Our target is the host attachment protein from a Gammaproteobacteria bacterium.

Target sequence: MSGYTIFVADTRHATVFELTQPGAPPRALETLENPFTARHDRDLGADAPGSVVMRTGRDGGGAGSRRTSFQARRSHKQHAVEQFARQLAERITLAARDNHGKGLVLVAAPRFLAEVRSHLPKSAQQHIVREVPRDLAGLPAAALQHRLAEALQPMND

Starting minibinder: PSEAERRLYEALLSPEALDASTSLMELSYALEERGDREAERRVRRVLRTIWSLREEAFRAAAQ

In silico complex, binder last:
């Protein structure tokens, strides 16, 4: 095994790293962004027109309308997360095919990690040598390097 | 590779084995947060063994 390809992701962003050996600094190759959350975030902004419309329509249905809007926003957010997980799984599958002997490592919070894996074919999953079920996507580079070194260390005494 | 070795590597590379090791790592994090160092250390020892064997299986399959 000649190194690792590491996917560090949350529901909004993923960064692909190459790591030649445990403890070396990871090199960022590519960043993926969830296009669906950018659109949904704008639609769900705190000062959105729907908020204003709800206040002007204070006829007793406002609370019901807000509950319906919250349900719709959650459904759109869940869909955006599912679509990004599928997109990321496609990228991981490509990496597995063109891997040149590098083990794959997936790093994400447990729920999103499970979602991404649910879209991976068995053949791509065989290339995943390790998973780190933790959200590390927001860490600065030095902190990320330290966490990855710990997660990828061989057994120590 | 013997037939037994091939079956072992297939098991180690299976989606079920990957899922099991990920669940154990989640457990190790939960035990750490509770401060149960003895249990956490035992779980991490098992994890290290599984990870080492899976990487060996991956190397064998990549030839």
């Amino acid at each position: 095994m000649s190194g690792y390809t590491i996917f560090v992701a949350d529901t909004r962003h993923a960064t692909v790293f190459e790591l030649t050996q445990p403890g070396a600094p990871p090199r960022a190759l590519e960043t993926l962004e969830n296009p669906f959350t950018a659109r949904h975030d704008r639609d769900l902004g705190a000062d959105a027109p729907g908020s204003v419309v709800m206040r002007t329509g204070r006829d007793g249905g406002g609370a019901g309308s807000r509950r319906t809007s919250f349900q719709a926003r959650r459904s759109h957010k869940q869909h955006a997360v599912e679509q990004f997980a599928r997109q990321l799984a496609e990228r991981i599958t490509l990496a597995a095919r063109d891997n040149h002997g590098k083990g794959l490592v997936l790093v994400a919070a447990p729920r999103f990690l499970a979602e991404v894996r649910s879209h991976l074919p068995k053949s791509a999953q065989q290339h995943i040598v390790r998973e780190v079920p933790r959200d590390l996507a927001g860490l600065p580079a030095a902190a990320l390097q330290h966490r990855l070194a710990e997660a990828l260390q061989p057994m120590n005494d | 590779p013997s037939e037994a070795e091939r079956r072992l590597y297939e098991a180690l590379l299976s989606p079920e084995a990957l899922d099991a090791s990920t669940s154990l790592m989640e457990l190790s994090y939960a035990l750490e947060e509770r401060g149960d160092r003895e249990a956490e250390r035992r779980v991490r020892r098992v994890l290290r063994t599984i990870w080492s064997l899976r990487e060996e299986a991956f190397r064998a399959a990549a030839q």

Every structure and effect described here came from a computer model, so take each as a plausible but untested prediction.

In the first trial, scoring the binder swap E55G suggested much poorer binding. E55, in the third helix, had touched target M1 and V129, hydrogen-bonded to Y4 and formed a salt bridge with R130. Glycine has no side chain and tends to loosen helices, which may be why the model could not place this variant reliably. The starting design remained the parent sequence, the best so far and the base for the next swap.

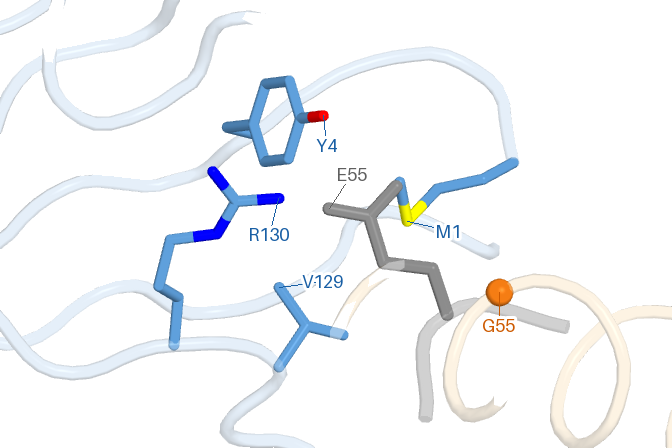
E55G beside target M1, Y4, V129 and R130, with the old side chain gray, the new one orange and target residues blue. Here and below, any dashes link polar atoms that lie close in one sampled model; the description keeps to bonds found in a majority of the models.

In trial two, F58K sharply lowered predicted binding. Further along that helix, the phenylalanine had nestled against target M1, G101, K102, G103, H127 and V129. Lysine gave no dependable complex, probably because a flexible, charged chain is a poor substitute for a flat, greasy ring.

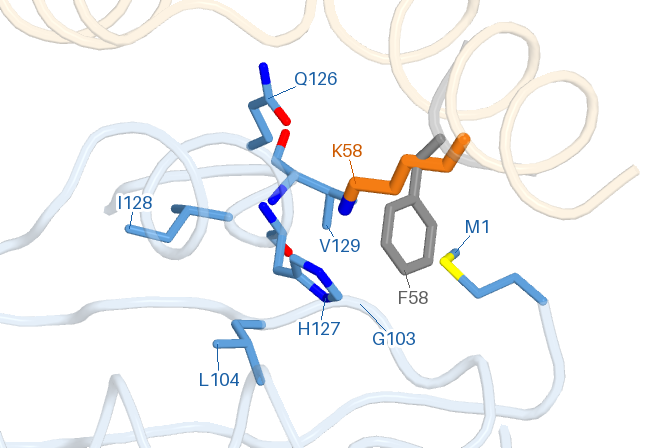
F58K near target G103, H127 and V129.

With E26D and Y29F in trial three, the modelled bond was far weaker than in the parent sequence. Both sit in the second helix, where E26 had met target P110 and P133, and Y29 had met P133 and R134. One swap shortened a side chain and the other removed a hydroxyl, but with the docking uncertain, neither could be singled out.

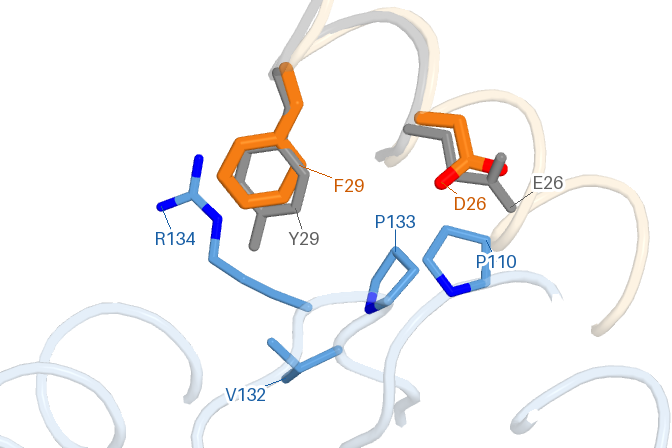
E26D and Y29F around target P110, P133 and R134.

Scoring trial four, R48Q with F58P, suggested much poorer binding. R48, in the third helix, had leaned on target M155. Proline removed the ring at 58 and could also have distorted the helix, a plausible reason why no clear arrangement emerged.

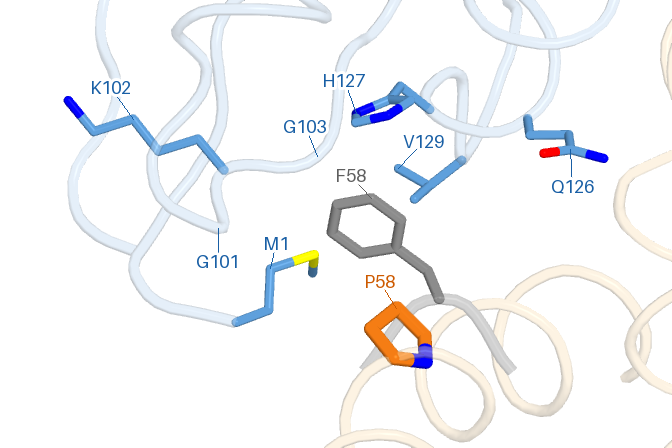
F58P near target K102, G103, H127 and V129.

In trial five, E26V raised predicted binding. Valine touched the same target prolines as glutamate, P110 and P133, and a nonpolar side chain probably suited those rings better. Elsewhere, binder R44 reached target M155, while E55 lost its hold on V129 and R130. This became the parent sequence.

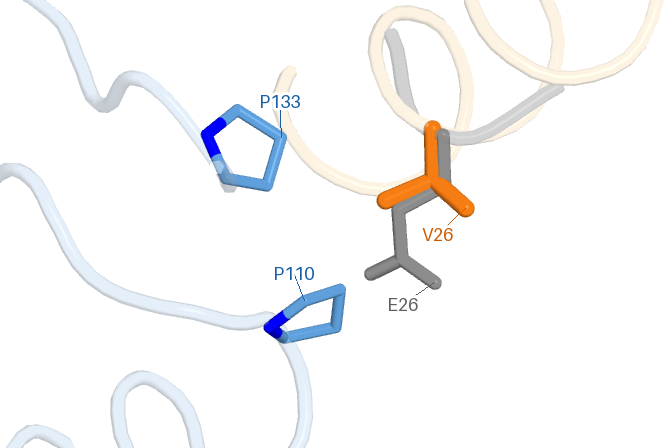
E26V beside target P110 and P133.

In trial six's Y29L and R54L variant, the computed bond was far weaker. The tyrosine ring over target P133 and R134 was gone. So was R54, which had reached from the third helix to lie against target V129 and hydrogen-bond to the backbone of Q125 and I128. Leucine's side chain cannot make such bonds, and the binder's position became uncertain.

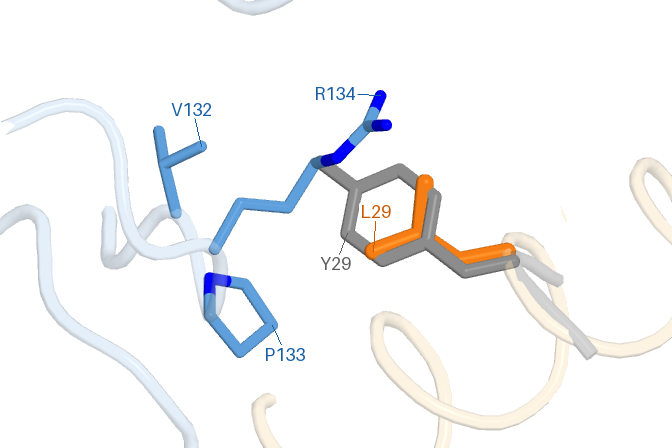
Y29L near target V132, P133 and R134.

Scoring L18F with R54Y, trial seven, suggested much poorer binding. L18, in the second helix, had fitted against target I128 and E131. A ring may have crowded that spot, and tyrosine could hardly copy arginine's backbone bonds, but there was no trustworthy structure to check.

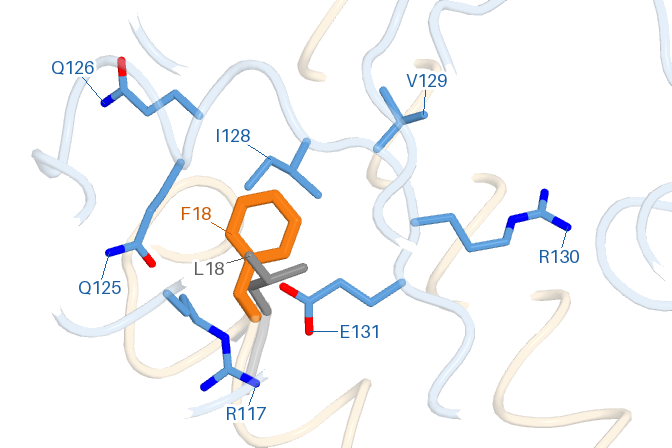
L18F among target R117, I128 and E131.

In trial eight, R48Q with F58Y greatly lowered predicted binding. Q48 still touched target M155 but lacked the salt bridge R48 now made with D157. Y58 kept most of the ring's contacts and added hydrogen bonds to target H127 and the K102 backbone. The contacts did not explain so large a drop, and extra hydrogen bonds were no guarantee of improvement.

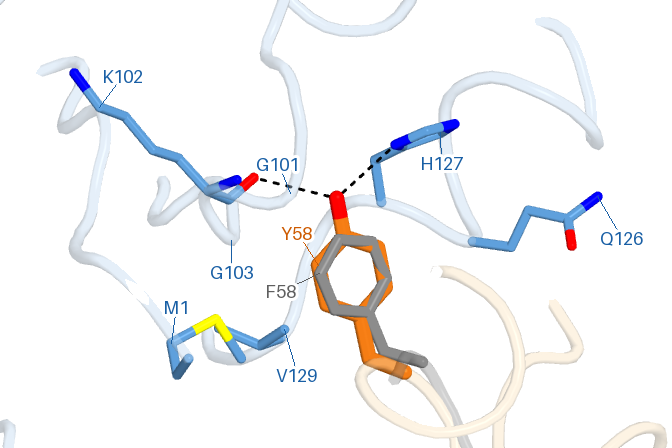
F58Y beside target K102, G103, H127 and V129.

With A20R and R48S in trial nine, the predicted bond was stronger than in the parent sequence. Position 20, in the second helix, made no lasting contact before or after. S48 gave up the salt bridge to target D157 and only grazed P154 and M155, while binder M25 reached target A151 and E55 regained R130. The source of the gain was unclear, and both swaps were carried forward.

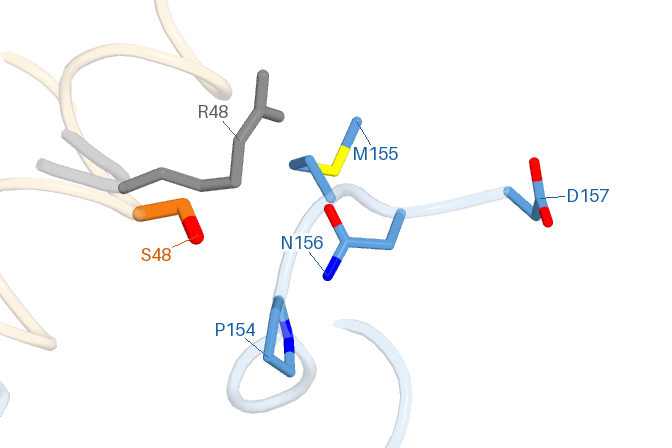
R48S near target P154, M155 and D157.

Scoring trial ten, M25A with W51Y, suggested better binding. In the second helix, alanine kept methionine's contact with target P133 but let go of V132 and A151. In the third, tyrosine rested on target R130 as tryptophan had. Smaller side chains perhaps let the helices settle more comfortably, though neither swap was tested alone. Both joined the parent sequence.

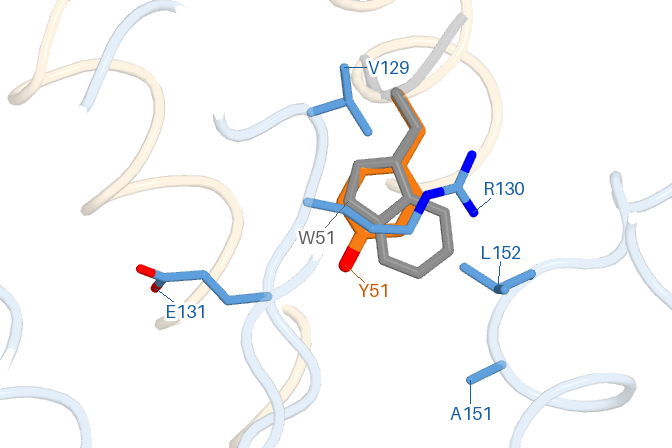
W51Y beside target V129, R130 and E131.

In trial eleven, V26T kept predicted binding about steady. Valine had sat against target P133, while threonine just brushed P110 and P133. Their similar branched shapes probably made the exchange tolerable. The parent sequence kept valine.

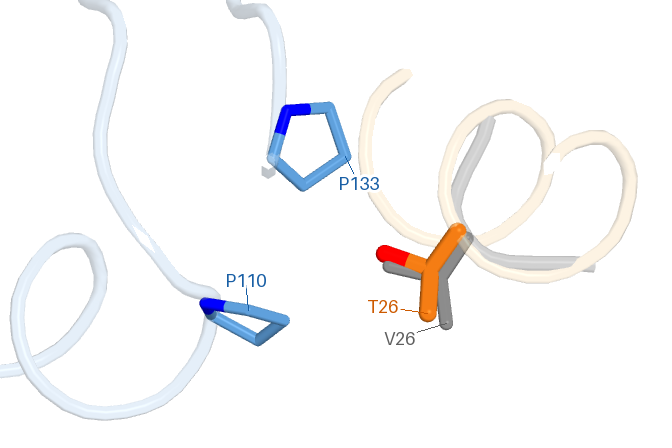
V26T beside target P110 and P133.

In trial twelve's R45M and F58K variant, the modelled bond was far weaker. Methionine could not continue the salt bridge from R45, in the third helix, to target D157. The docking was again unreliable, and lysine at 58 was the likelier cause, having done similar damage alone.

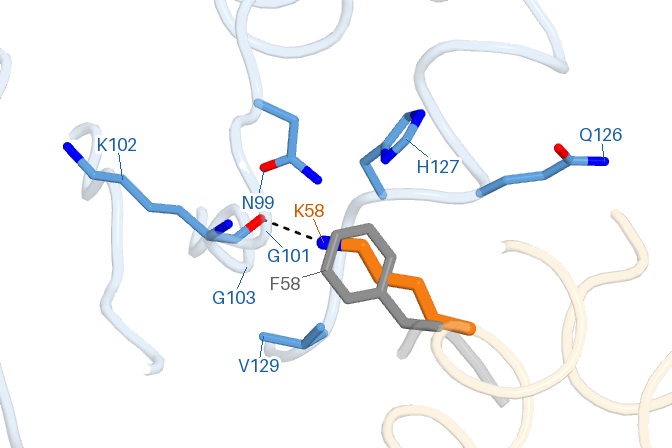
F58K among target G101, K102, G103, H127 and V129.

Scoring R7V with Y29R, trial thirteen, suggested much poorer binding, with no settled placement. R7, in the first helix, had no regular target partner. Arginine at 29 replaced a ring with a positive charge beside target R134, which may have repelled it.

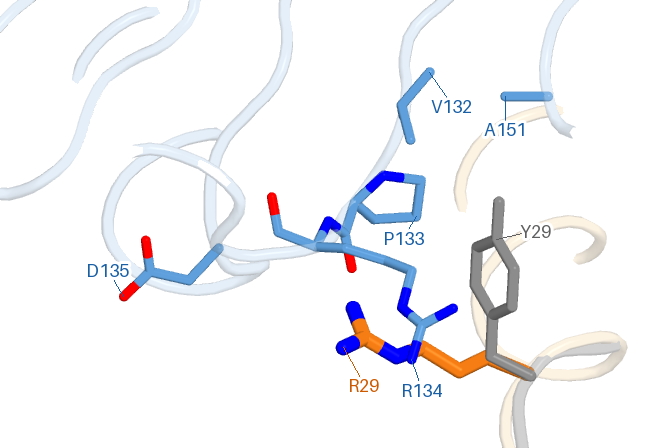
Y29R near target P133, R134 and D135.

In trial fourteen, D19W with R44E sharply lowered predicted binding. Tryptophan in the second helix lost aspartate's salt bridge to target R117 and found no lasting replacement. The binder shifted, and position 44, in the third helix, left target M155 to pair with R111. That new salt bridge apparently could not make up for the disturbed fit.

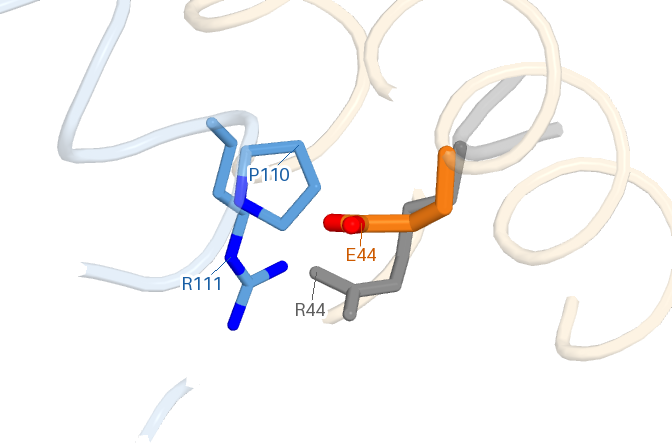
R44E near target P110 and R111.

With L13T and R54V in trial fifteen, the computed bond was far weaker than in the parent sequence. T13, in the first helix, still touched target Q126, and V54 still touched V129. The conspicuous loss was arginine's hydrogen bonding to the target backbone at Q125 and I128, a likely cause, though not an isolated one.

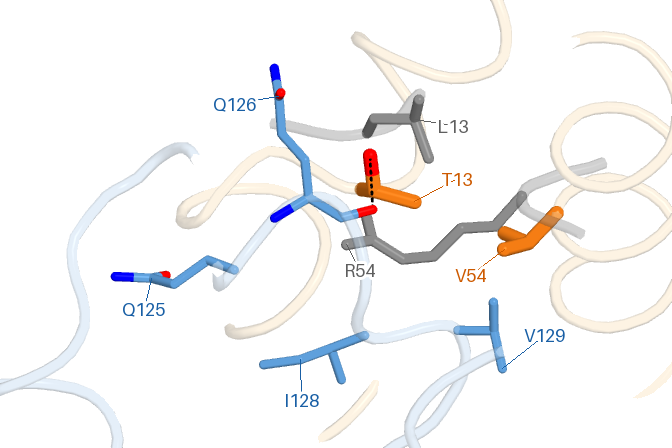
L13T and R54V around target Q125, Q126, I128 and V129.

Scoring R44Y in trial sixteen suggested much poorer binding. Tyrosine met target M155 just as arginine had. Elsewhere, binder Y51 gained a hydrogen bond to the target's E131 backbone, and L13 slipped off Q126. These modest changes left the drop unexplained, although both replacements tried at 44 had removed a positive charge.

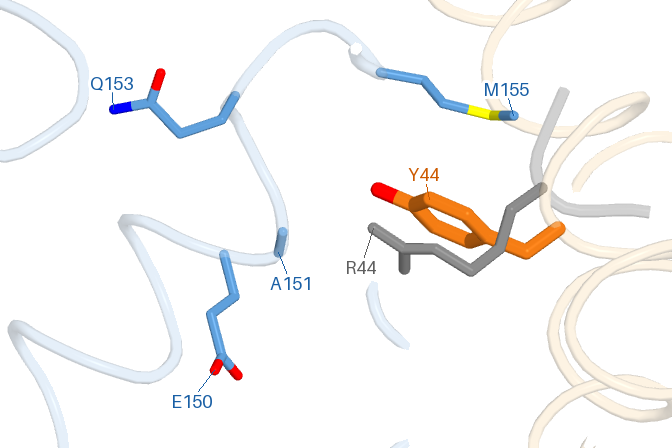
R44Y near target E150, A151 and M155.

In trial seventeen, L18R with E55Q greatly lowered predicted binding. R18 formed a salt bridge with target E131 and bonded to the backbone of Q125 and I128, but binder L13 and P15 lost contacts nearby. Q55 only skimmed target M1 and Y4, giving up V129 and R130. The new polar bonds seemingly did not repay the lost packing.

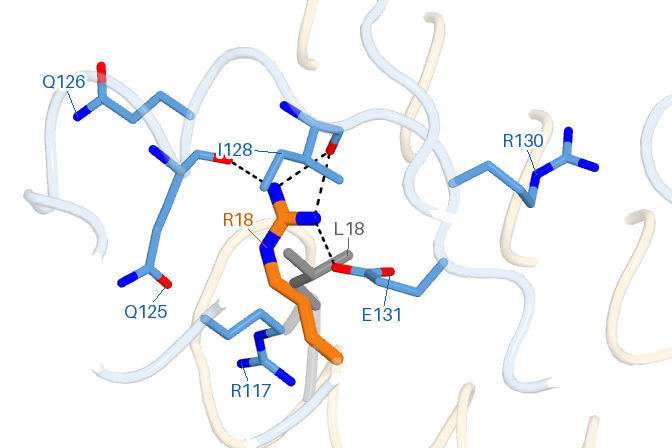
L18R among target R117, Q125, I128 and E131.

In trial eighteen's L13W and E55N variant, the predicted bond was far weaker. W13 kept target Q126 and added backbone bonds to Q125 and I128, but its bulk may have displaced binder P15, which lost target R117, K122 and Q125. The shorter N55 hardly reached target V129 and lost Y4 and R130.

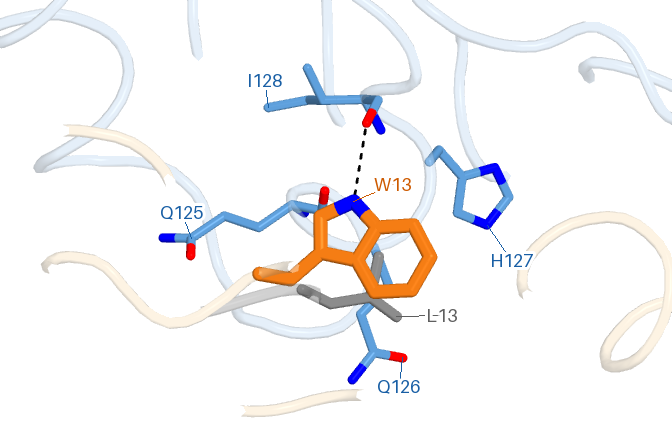
L13W beside target Q125, Q126 and I128.

Scoring P15K with E55F, trial nineteen, suggested roughly unchanged binding. K15, in the second helix, kept the backbone hydrogen bond to target R117 but lost proline's contacts with K122 and Q125. F55 made no polar bonds, yet lay against target V129. Unless lysine was compensating, packing at 55 may have mattered more than charge. Neither swap was kept.

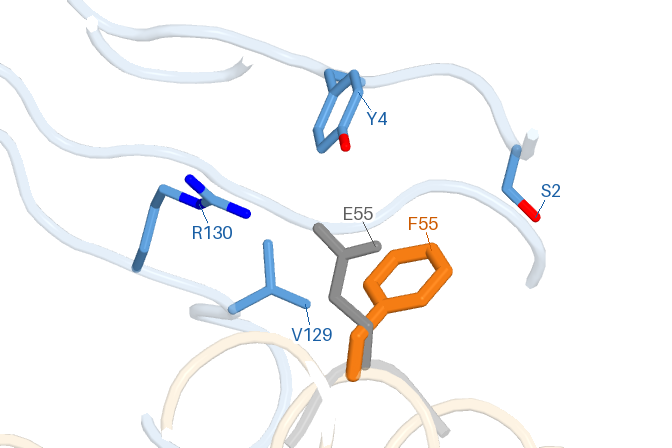
E55F near target Y4, V129 and R130.

The best design, then, came from trial ten. It carried A20R, M25A, E26V, R48S and W51Y, had a confidently modelled interface, and was predicted to bind far better than the start.

Final sequence: PSEAERRLYEALLSPEALDRSTSLAVLSYALEERGDREAERRVRRVLSTIYSLREEAFRAAAQ

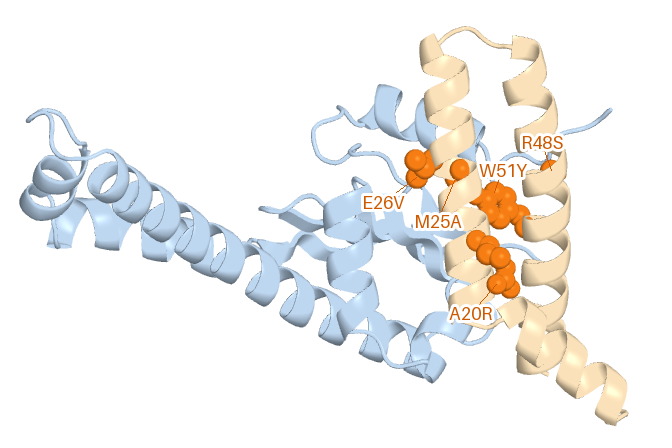
The final complex, with the target pale blue, the binder pale orange and side chains changed from the start as orange spheres.

So what does this target want? The predictions favor two helices gripping its stretch from Q125 to R134. On the binder's third helix, they favor phenylalanine at 58 against target G103, H127 and V129, and arginine at 54 to bond with the target backbone. Position 55 appears to need a side chain that packs against target V129, such as glutamate or perhaps phenylalanine. They also favor arginine at 44 by target M155 and, as parts of paired swaps, serine at 48 and tyrosine at 51.

On the second helix, the predictions favor a compact, uncharged valine or threonine at 26, with alanine at 25 and tyrosine at 29, all around target P133. Leucine at 18 and aspartate at 19, beside target R117, look worth keeping, though they were only changed in pairs.

The clearest things to avoid are glycine at 55, lysine at 58 and tyrosine at 44. More tentatively, avoid extra bulk at 13 and 18, and be wary of adding polar bonds at the expense of a close fit.